Designing an antibody against a spore coat U domain protein

The target is a spore coat U domain-containing protein from Geminicoccus, and the sequence here may be just one domain of it.

Target sequence: MNWPWPIMLGVAVLLAGGGPARAGCGVQIAALSFGVIDTARTNQATGKVTIRCDEPQTVQVGLSAGGGGVERRLAGPGRDVIPYFVFAAPGGMLPWGDGAVIGPPVAATLDGSAAVDLPAYGVIPPVPGTQPGTYADSLLVTIIF

Its site combines strands with neighbouring loops. The binder is an antibody Fv, numbered sequentially along each chain.

Starting heavy and light chains: VH: EVQLVESGGGLVQPGGSLRLSCAASGFTFTDYNIHWVRQAPGKGLEWVGLIILYDGETIYDPKFQDRATISADNSKNTAYLQMNSLRAEDTAVYYCARGKFGRVLYWGQGTLVTVSS VL: DIQMTQSPSSLSASVGDRVTITCRASRDISIFLNWYQQKPGKAPKVLIYYAKSLEEGVPSRFSGSGSGTDYTLTISSLQPEDFATYYCLQLGSPPPTFGQGTKVEIK

Predicted complex (target, then binder):
């Protein structure tokens, strides 16, 4: 049967704020969750990194490459993988990274009291033939002073 | 239905200026970026620049940086390309195209600019 | 700026042939590569984005592959309507740059 029934995939990217807090800065994370995706189409989701610092400063905020190294991949059952991207702006050109293998970090300017929200825009390209299941990855958020 | 319609082409004298429009419909305008691409007769595609409609940031190919300006009027769902100091080699069909997240998938029909020597 | 070297510049092939077009970037573009088909007098039409993702409505005889600096568009069984010029566009490093194009002629 070649019916275009969407395959139910539970997909999540965890944005871990596991890096050490420094110089009176804290991080809060809203995970990037795609929910159930349509494997025949591009899927999008939004997450958020919130930063507060006690003193005025400009920092760089990096996202790690995750478990896939040179390409971000969601790990699923039986070693199945799904590629994905994370961008820092709605019309962004480059993936959000840490300046190593994946795109550049994102600057955040803090006034010493107010939080700064950095939205994360996730994209999963079409992945026809992907086995149903839960797919996930974890990204480390790094603040570079 | 996604549509991009370029206008403002025509005959221009060397040293003159032009202002092209890219009228967009069928999508949330500010969620995307607009690219300008040109093609001289019988030649390949050449990228000119873009505007990120979310915040108005522009990026140009360095060869056009000093004489091209890309702007937008979000209330009219329209992007613009202004070019000054036109030369014969600027004769081309000018396209606008919609992009997002490393994808440029929808193109207008193009508008011809002829720079007569 | 990233230089995109597209090859061949032109080719002739028969209906049913397998056609391969390559683009090589001067630096890693991390699969941010689109492929376009352009017929005379028409705007470019996207075939593939993210190096290998097929756009909706594009026939399955078109496929893309590659990573890093080397990318390939393949037409598995050339059809008469595939007579066109093909371009790659990299978006991995500003400014975006096109390959010079490949004209495919049917014998």
């Amino acid at each position: 049967m070649n019916w275009p029934w969407p395959i139910m995939l539970g997909v999540a990217v965890l944005l871990a704020g596991g890096g050490p807090a420094r110089a009176g800065c804290g991080v809060q994370i809203a995970a990037l969750s795609f929910g159930v995706i349509d494997t025949a189409r591009t899927n999008q989701a939004t997450g958020k990194v919130t930063i507060r610092c006690d003193e005025p400063q400009t920092v760089q905020v990096g996202l790690s490459a995750g478990g896939g190294g040179v390409e971000r991949r969601l790990a699923g059952p039986g070693r199945d993988v799904i590629p994905y991207f994370v961008f820092a702006a709605p019309g962004g050109m480059l993936p959000w990274g840490d300046g190593a293998v994946i795109g550049p970090p994102v600057a955040a300017t803090l006034d010493g009291s107010a939080a700064v929200d950095l939205p994360a825009y996730g994209v999963i390209p079409p992945v026809p033939g992907t086995q149903p299941g839960t797919y996930a990855d974890s990204l480390l958020v790094t603040i570079i002073f | 239905e996604v549509q991009l319609v370029e206008s403002g082409g025509g005959l221009v004298q060397p040293g003159g200026s032009l202002r092209l429009s890219c009228a967009a419909s069928g999508f949330t305008f500010t969620d995307y970026n607009i690219h300008w691409v040109r093609q001289a007769p019988g030649k390949g595609l050449e990228w000119v620049g873009l505007i990120i409609l979310y915040d108005g940031e522009t990026i140009y190919d360095p060869k056009f940086q000093d004489r091209a300006t890309i702007s937008a009027d979000n209330s009219k769902n329209t992007a613009y390309l202004q070019m000054n100091s036109l030369r014969a080699e600027d004769t081309a069909v000018y396209y606008c195209a919609r992009g997002k997240f490393g994808r440029v998938l929808y193109w207008g029909q193009g508008t011809l600019v002829t720079v007569s020597s | 700026d990233i230089q995109m070297t597209q090859s061949p510049s032109s080719l002739s092939a028969s209906v049913g042939d397998r056609v391969t077009i390559t683009c090589r970037a001067s630096r890693d573009i991390s699969i941010f590569l689109n492929w376009y088909q352009q017929k005379p007098g028409k705007a470019p039409k996207v075939l593939i984005y993210y190096a290998k993702s097929l756009e909706e409505g594009v026939p399955s005889r078109f496929s893309g592959s590659g990573s890093g600096t080397d990318y390939t568009l393949t037409i598995s069984s050339l059809q008469p309507e595939d007579f066109a010029t093909y371009y790659c566009l990299q978006l991995g490093s500003p400014p975006p740059t096109f390959g010079q194009g490949t004209k495919v002629e049917i014998k």

On the target, the strands contribute Phe85, Phe87, Tyr121 and Val123, and the loops include Thr42, Ala89 through Pro95, Pro125 and Pro126. However plausible they look, all structures and binding effects here are computed, not measured. Each mutant is compared with the baseline, the best design so far.

1. Q: Do light Phe32Gly and Tyr50Lys together make the antibody stickier? A: No, it is predicted to be far less sticky. In the baseline, Phe32 in CDR-L1 rests on target Phe85, Phe87 and Pro95, while Tyr50 in CDR-L2 covers Phe85, Val123 and Pro125. The mutant has no reliable pose. Stripping two rings from a hydrophobic patch probably hurts, though we cannot divide the blame.

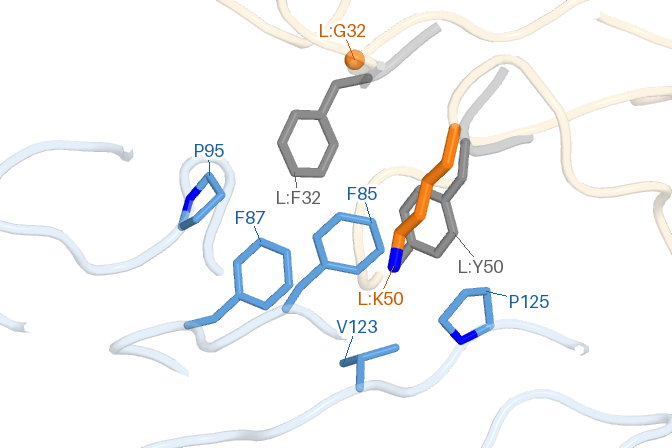
Light Phe32Gly and Tyr50Lys overlaid on the baseline pose near target Phe85, Phe87 and Val123, with old side chains gray, new ones orange and target residues blue. These views use one predicted model apiece and draw its polar contacts as dashes; the text goes by what most predictions agree on, which may be fewer bonds.

2. Q: Suppose we introduce light Ser30Asn: what happens to binding? A: Predicted binding increases. Ser30 in CDR-L1 has no lasting target contact, whereas the longer asparagine grazes target Val70, Val101 and Ile102. Extra reach may help, but such faint contacts explain little. This mutant becomes the baseline.

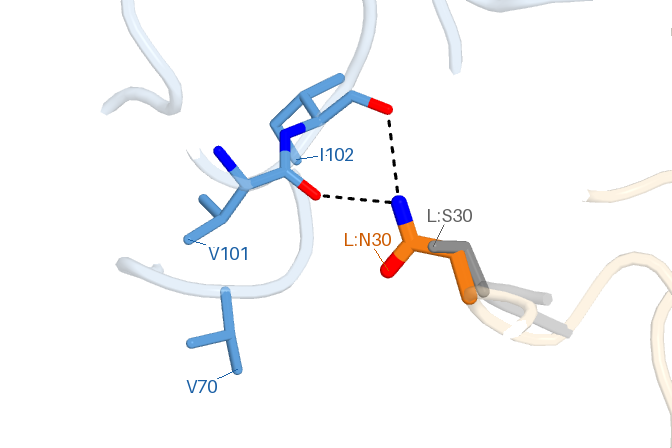
Light Ser30Asn beside target Val70, Val101 and Ile102.

3. Q: Is it true that light Tyr50Asn leaves binding unaffected? A: No, computed binding drops sharply. Tyr50 lies against target Phe85 and Pro125, and with asparagine the complex cannot be placed confidently. This swap stands alone, so position 50 matters in its own right, presumably because a small polar group cannot cover these nonpolar residues.

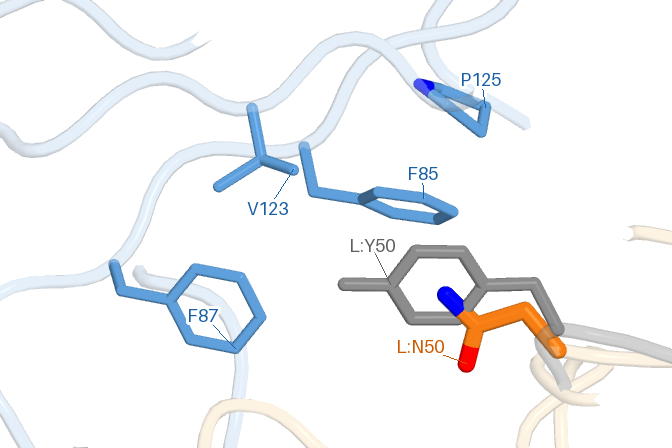
Light Tyr50Asn overlaid on the baseline pose near target Phe85, Val123 and Pro125.

4. Q: What is light Tyr49Met likely to do to binding? A: Diminish it, the prediction says. This framework tyrosine hydrogen-bonds to target Thr42 and leans on Pro126. Methionine, lacking both ring and hydroxyl, holds neither contact. Heavy Arg103 gains a hydrogen bond to Thr42, apparently too little compensation, so Tyr49 stays.

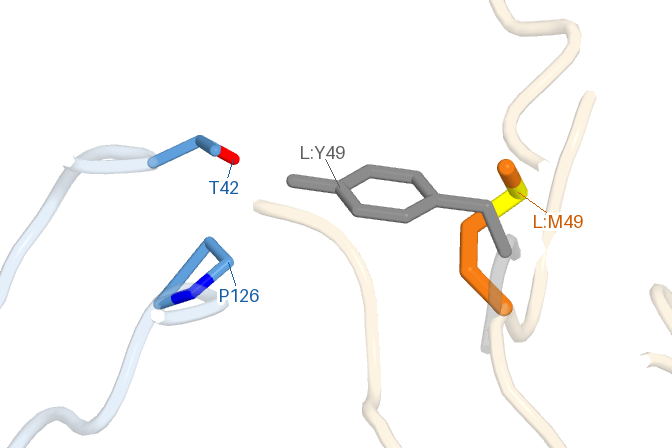
Light Tyr49Met near target Thr42 and Pro126.

5. Q: With heavy Ile52Tyr and Phe101Ala, is the complex more or less stable? A: Far less stable, as modelled. Ile52 in CDR-H2 only brushes target Gly91, but Phe101 in CDR-H3 nestles against Phe87, Tyr121 and Val123 and bonds backbone to backbone with Gly92. No dependable pose emerges for the mutant. Losing that ring is a natural suspect, although the bulky new tyrosine could also interfere.

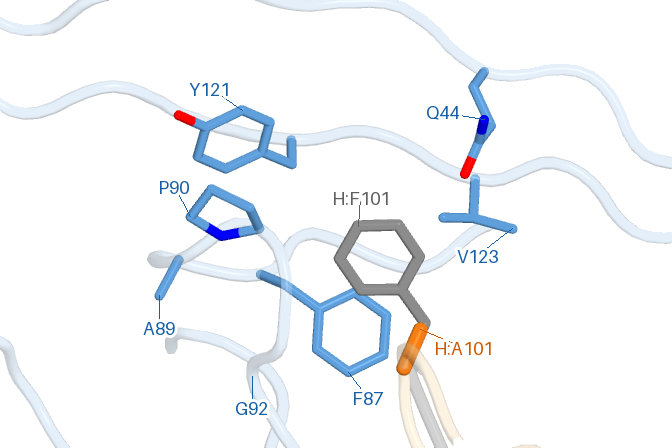
Heavy Phe101Ala overlaid on the baseline pose among target Phe87, Tyr121 and Val123.

6. Q: Do heavy Lys100Leu and light Gly92Pro make the antibody stickier? A: No, less sticky by prediction. Lys100 in CDR-H3 skims target Gln44 and Gly92, while leucine sits against Pro90. Light position 92, in CDR-L3, just reaches target Leu94 either way. Heavy Asn33 gains packing on target Gly91, but heavy Phe101 loses its backbone bond to target Gly92. Either swap might disturb the loop fit, and neither is kept.

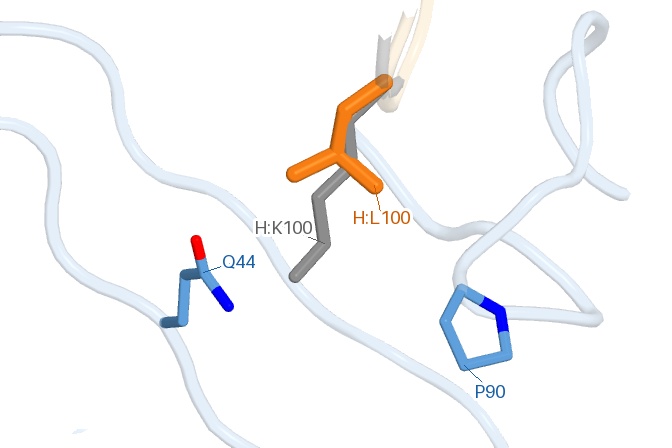
Heavy Lys100Leu near target Gln44 and Pro90.

7. Q: Suppose we introduce light Tyr50Trp: what happens to binding? A: It is expected to increase. Tryptophan keeps tyrosine's contacts with target Phe85 and Pro125 and adds Thr42 and Val123. The broader ring seems to outweigh two losses: heavy Phe101's contact with target Tyr121 and light Tyr49's hydrogen bond to Thr42. Together with the asparagine and lysine mutants, this suggests a preference for aromatic surface here. Trp50 joins the baseline.

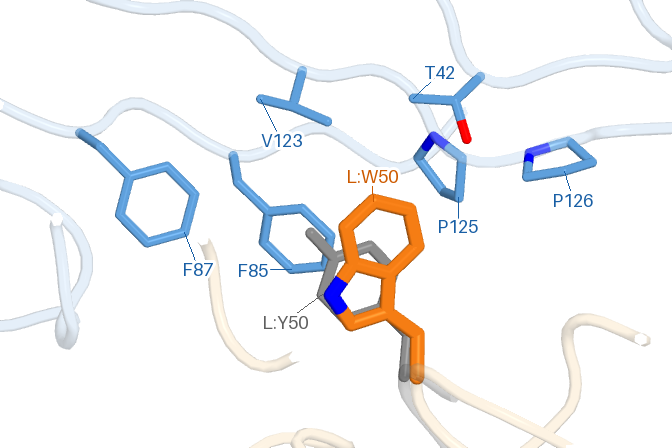
Light Tyr50Trp against target Thr42, Phe85, Val123 and Pro125.

8. Q: Is it true that heavy Tyr54Met leaves binding unaffected? A: No, predicted binding falls steeply. Tyr54 in CDR-H2 covers target Ala89 and Pro90, and methionine retains only Pro90. Heavy Phe101 regains target Tyr121 but stops packing against Gly92. A long, flexible side chain may sit poorly here, yet these modest changes do not explain so large a fall. The swap is dropped.

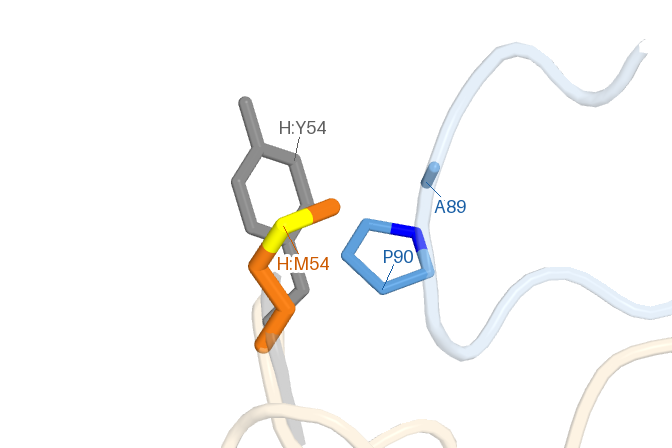
Heavy Tyr54Met beside target Ala89 and Pro90.

9. Q: What is heavy Ile52Glu likely to do to binding? A: Enhance it, according to the prediction. Isoleucine now rests on target Met93. Glutamate instead lies along Ala89 and Gly91 and hydrogen-bonds to the backbone of Gly91 and Gly92. A carboxylate can accept bonds from exposed backbone NH groups, which isoleucine's side chain cannot, and that probably explains the gain. Heavy Lys100 and Phe101 also gain bonds to the backbone of target Pro90 and Gly91, respectively, and heavy Ile59 meets Leu94. Glu52 is carried forward.

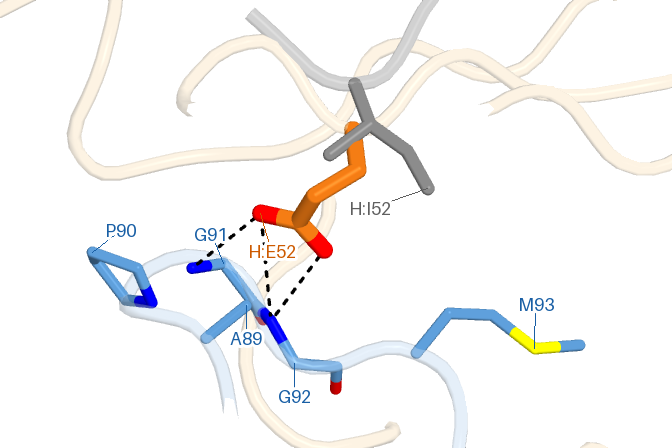
Heavy Ile52Glu along the target loop from Ala89 to Met93.

10. Q: With heavy Gly102Asn, is the complex more or less stable? A: About equally stable, as computed. This CDR-H3 glycine hardly reaches target Gly92, whereas asparagine bonds to the backbone of Gly92 and Met93 and presses against Met93. Meanwhile, heavy Asn33 loses its bond to target Gly91, and light Asn30 its contact with Glu71. Gains and losses seem to cancel, and the baseline stands.

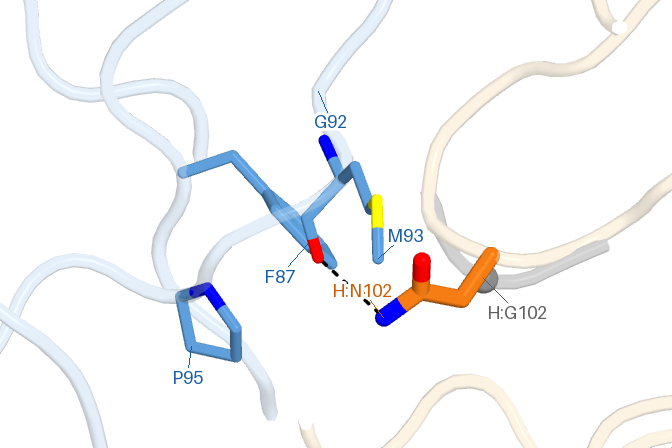
Heavy Gly102Asn near target Gly92 and Met93.

11. Q: Does heavy Ile59Leu make the antibody stickier? A: No, it is modelled as about equally sticky. Ile59 in CDR-H2 packs against target Leu94, while leucine only glances off Met93. That particular contact seems to count for little. We keep isoleucine.

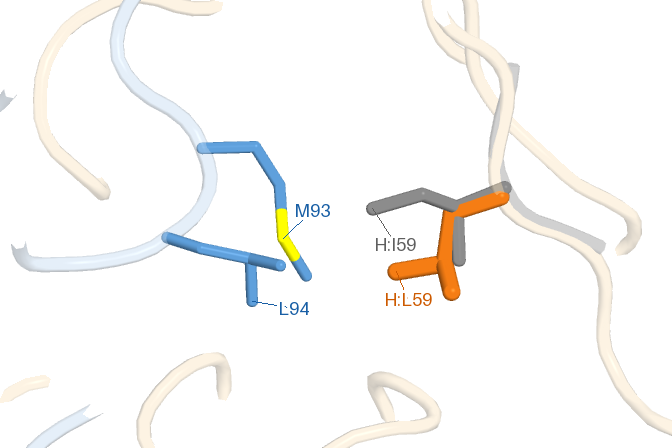
Heavy Ile59Leu beside target Met93 and Leu94.

12. Q: Suppose we introduce light Asp28Tyr: what happens to binding? A: Predicted binding stays put. Asp28 in CDR-L1 touches target Val70 and sits near the similarly charged Glu71. Tyrosine keeps Val70 and replaces the repulsion with a hydrogen bond. That sounds favorable, so the contacts leave the flat result unexplained. Asp28 remains.

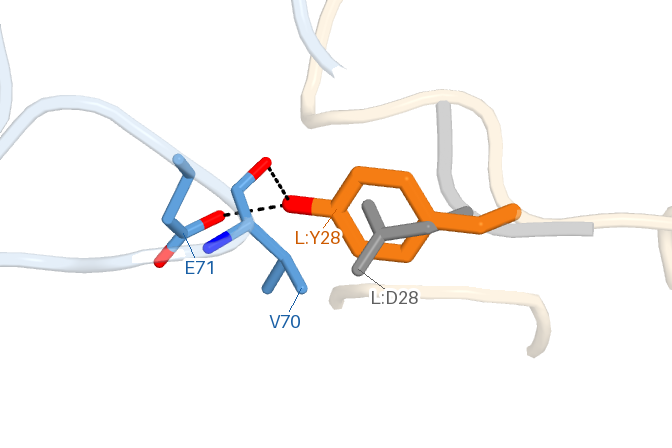
Light Asp28Tyr beside target Val70 and Glu71.

13. Q: Is it true that heavy Thr30Val with Asn33Tyr leaves binding unaffected? A: No, a large drop is predicted. Both lie in CDR-H1. Valine loses threonine's faint touch on target Pro90. Tyrosine trades asparagine's bond to the Gly91 backbone for packing on Gly91, Gly92 and Met93. Heavy Glu52 loses its packing on Ala89 and Gly91 and its bond to Gly91, while light Pro94 gains target Met93. The ring may crowd out the glutamate, though neither swap is tested alone. Both are discarded.

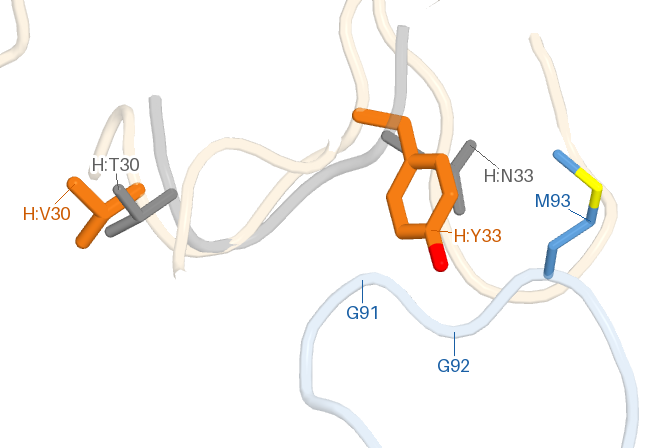
Heavy Thr30Val and Asn33Tyr with target Gly91, Gly92 and Met93.

14. Q: What are heavy Leu50Ile and Tyr54Val likely to do to binding? A: Enhance it, the model predicts. These CDR-H2 positions keep their target partners, Met93 and Pro90 respectively. Heavy Glu52 adds packing and a backbone bond at Met93, which heavy Ile59 also reaches. Heavy Phe101 loses its backbone bond to target Gly92, and light Pro96 leaves Met93. The compact, branched side chains may let the loop settle closer. Neither swap earns sole credit, but position 54 evidently can do without a ring. Both are kept.

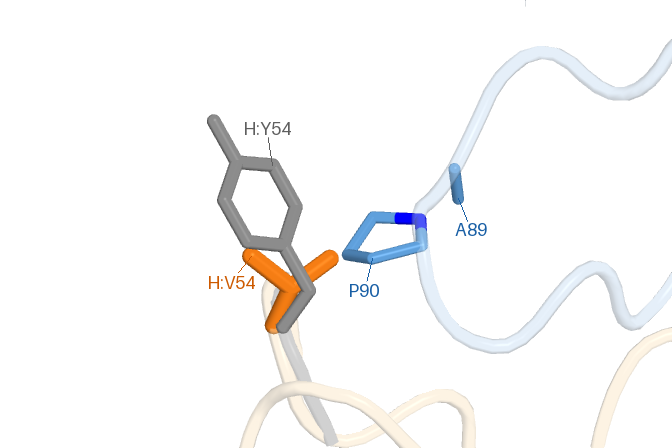
Heavy Tyr54Val beside target Ala89 and Pro90.

This last mutant is the best overall, carrying light Ser30Asn and Tyr50Trp with heavy Leu50Ile, Ile52Glu and Tyr54Val. It is predicted to bind far better than the start, with a confidently modelled interface.

Final heavy and light chains: VH: EVQLVESGGGLVQPGGSLRLSCAASGFTFTDYNIHWVRQAPGKGLEWVGIIELVDGETIYDPKFQDRATISADNSKNTAYLQMNSLRAEDTAVYYCARGKFGRVLYWGQGTLVTVSS VL: DIQMTQSPSSLSASVGDRVTITCRASRDINIFLNWYQQKPGKAPKVLIYWAKSLEEGVPSRFSGSGSGTDYTLTISSLQPEDFATYYCLQLGSPPPTFGQGTKVEIK

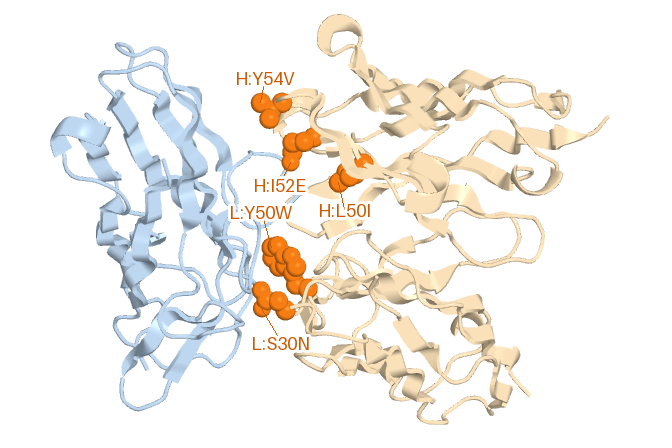
The final complex, with the target pale blue, the binder pale orange and side chains that differ from the start as orange spheres.

So what does this target want? The predictions favor aromatic cover for its hydrophobic patch: light Trp50 over Phe85, Val123 and Pro125, light Phe32 on Phe85, Phe87 and Pro95, and heavy Phe101 against Phe87, Tyr121 and Val123. Along the target's Pro90 to Met93 backbone they favor polar partners, above all heavy Glu52, supported by heavy Asn33 and Lys100. Beside these, heavy Ile50 and Val54, adopted as a pair, offer compact nonpolar contact with Met93 and Pro90. At the edge, asparagine is preferred to serine at light 30.

The predictions argue against a small polar residue at light 50 and methionine at light 49 or heavy 54. Paired swaps also warn, less conclusively, against removing the rings at light 32 and heavy 101 or adding one at heavy 33. An extra hydrogen bond alone, as at heavy 102 or light 28, is no assurance of better predicted binding.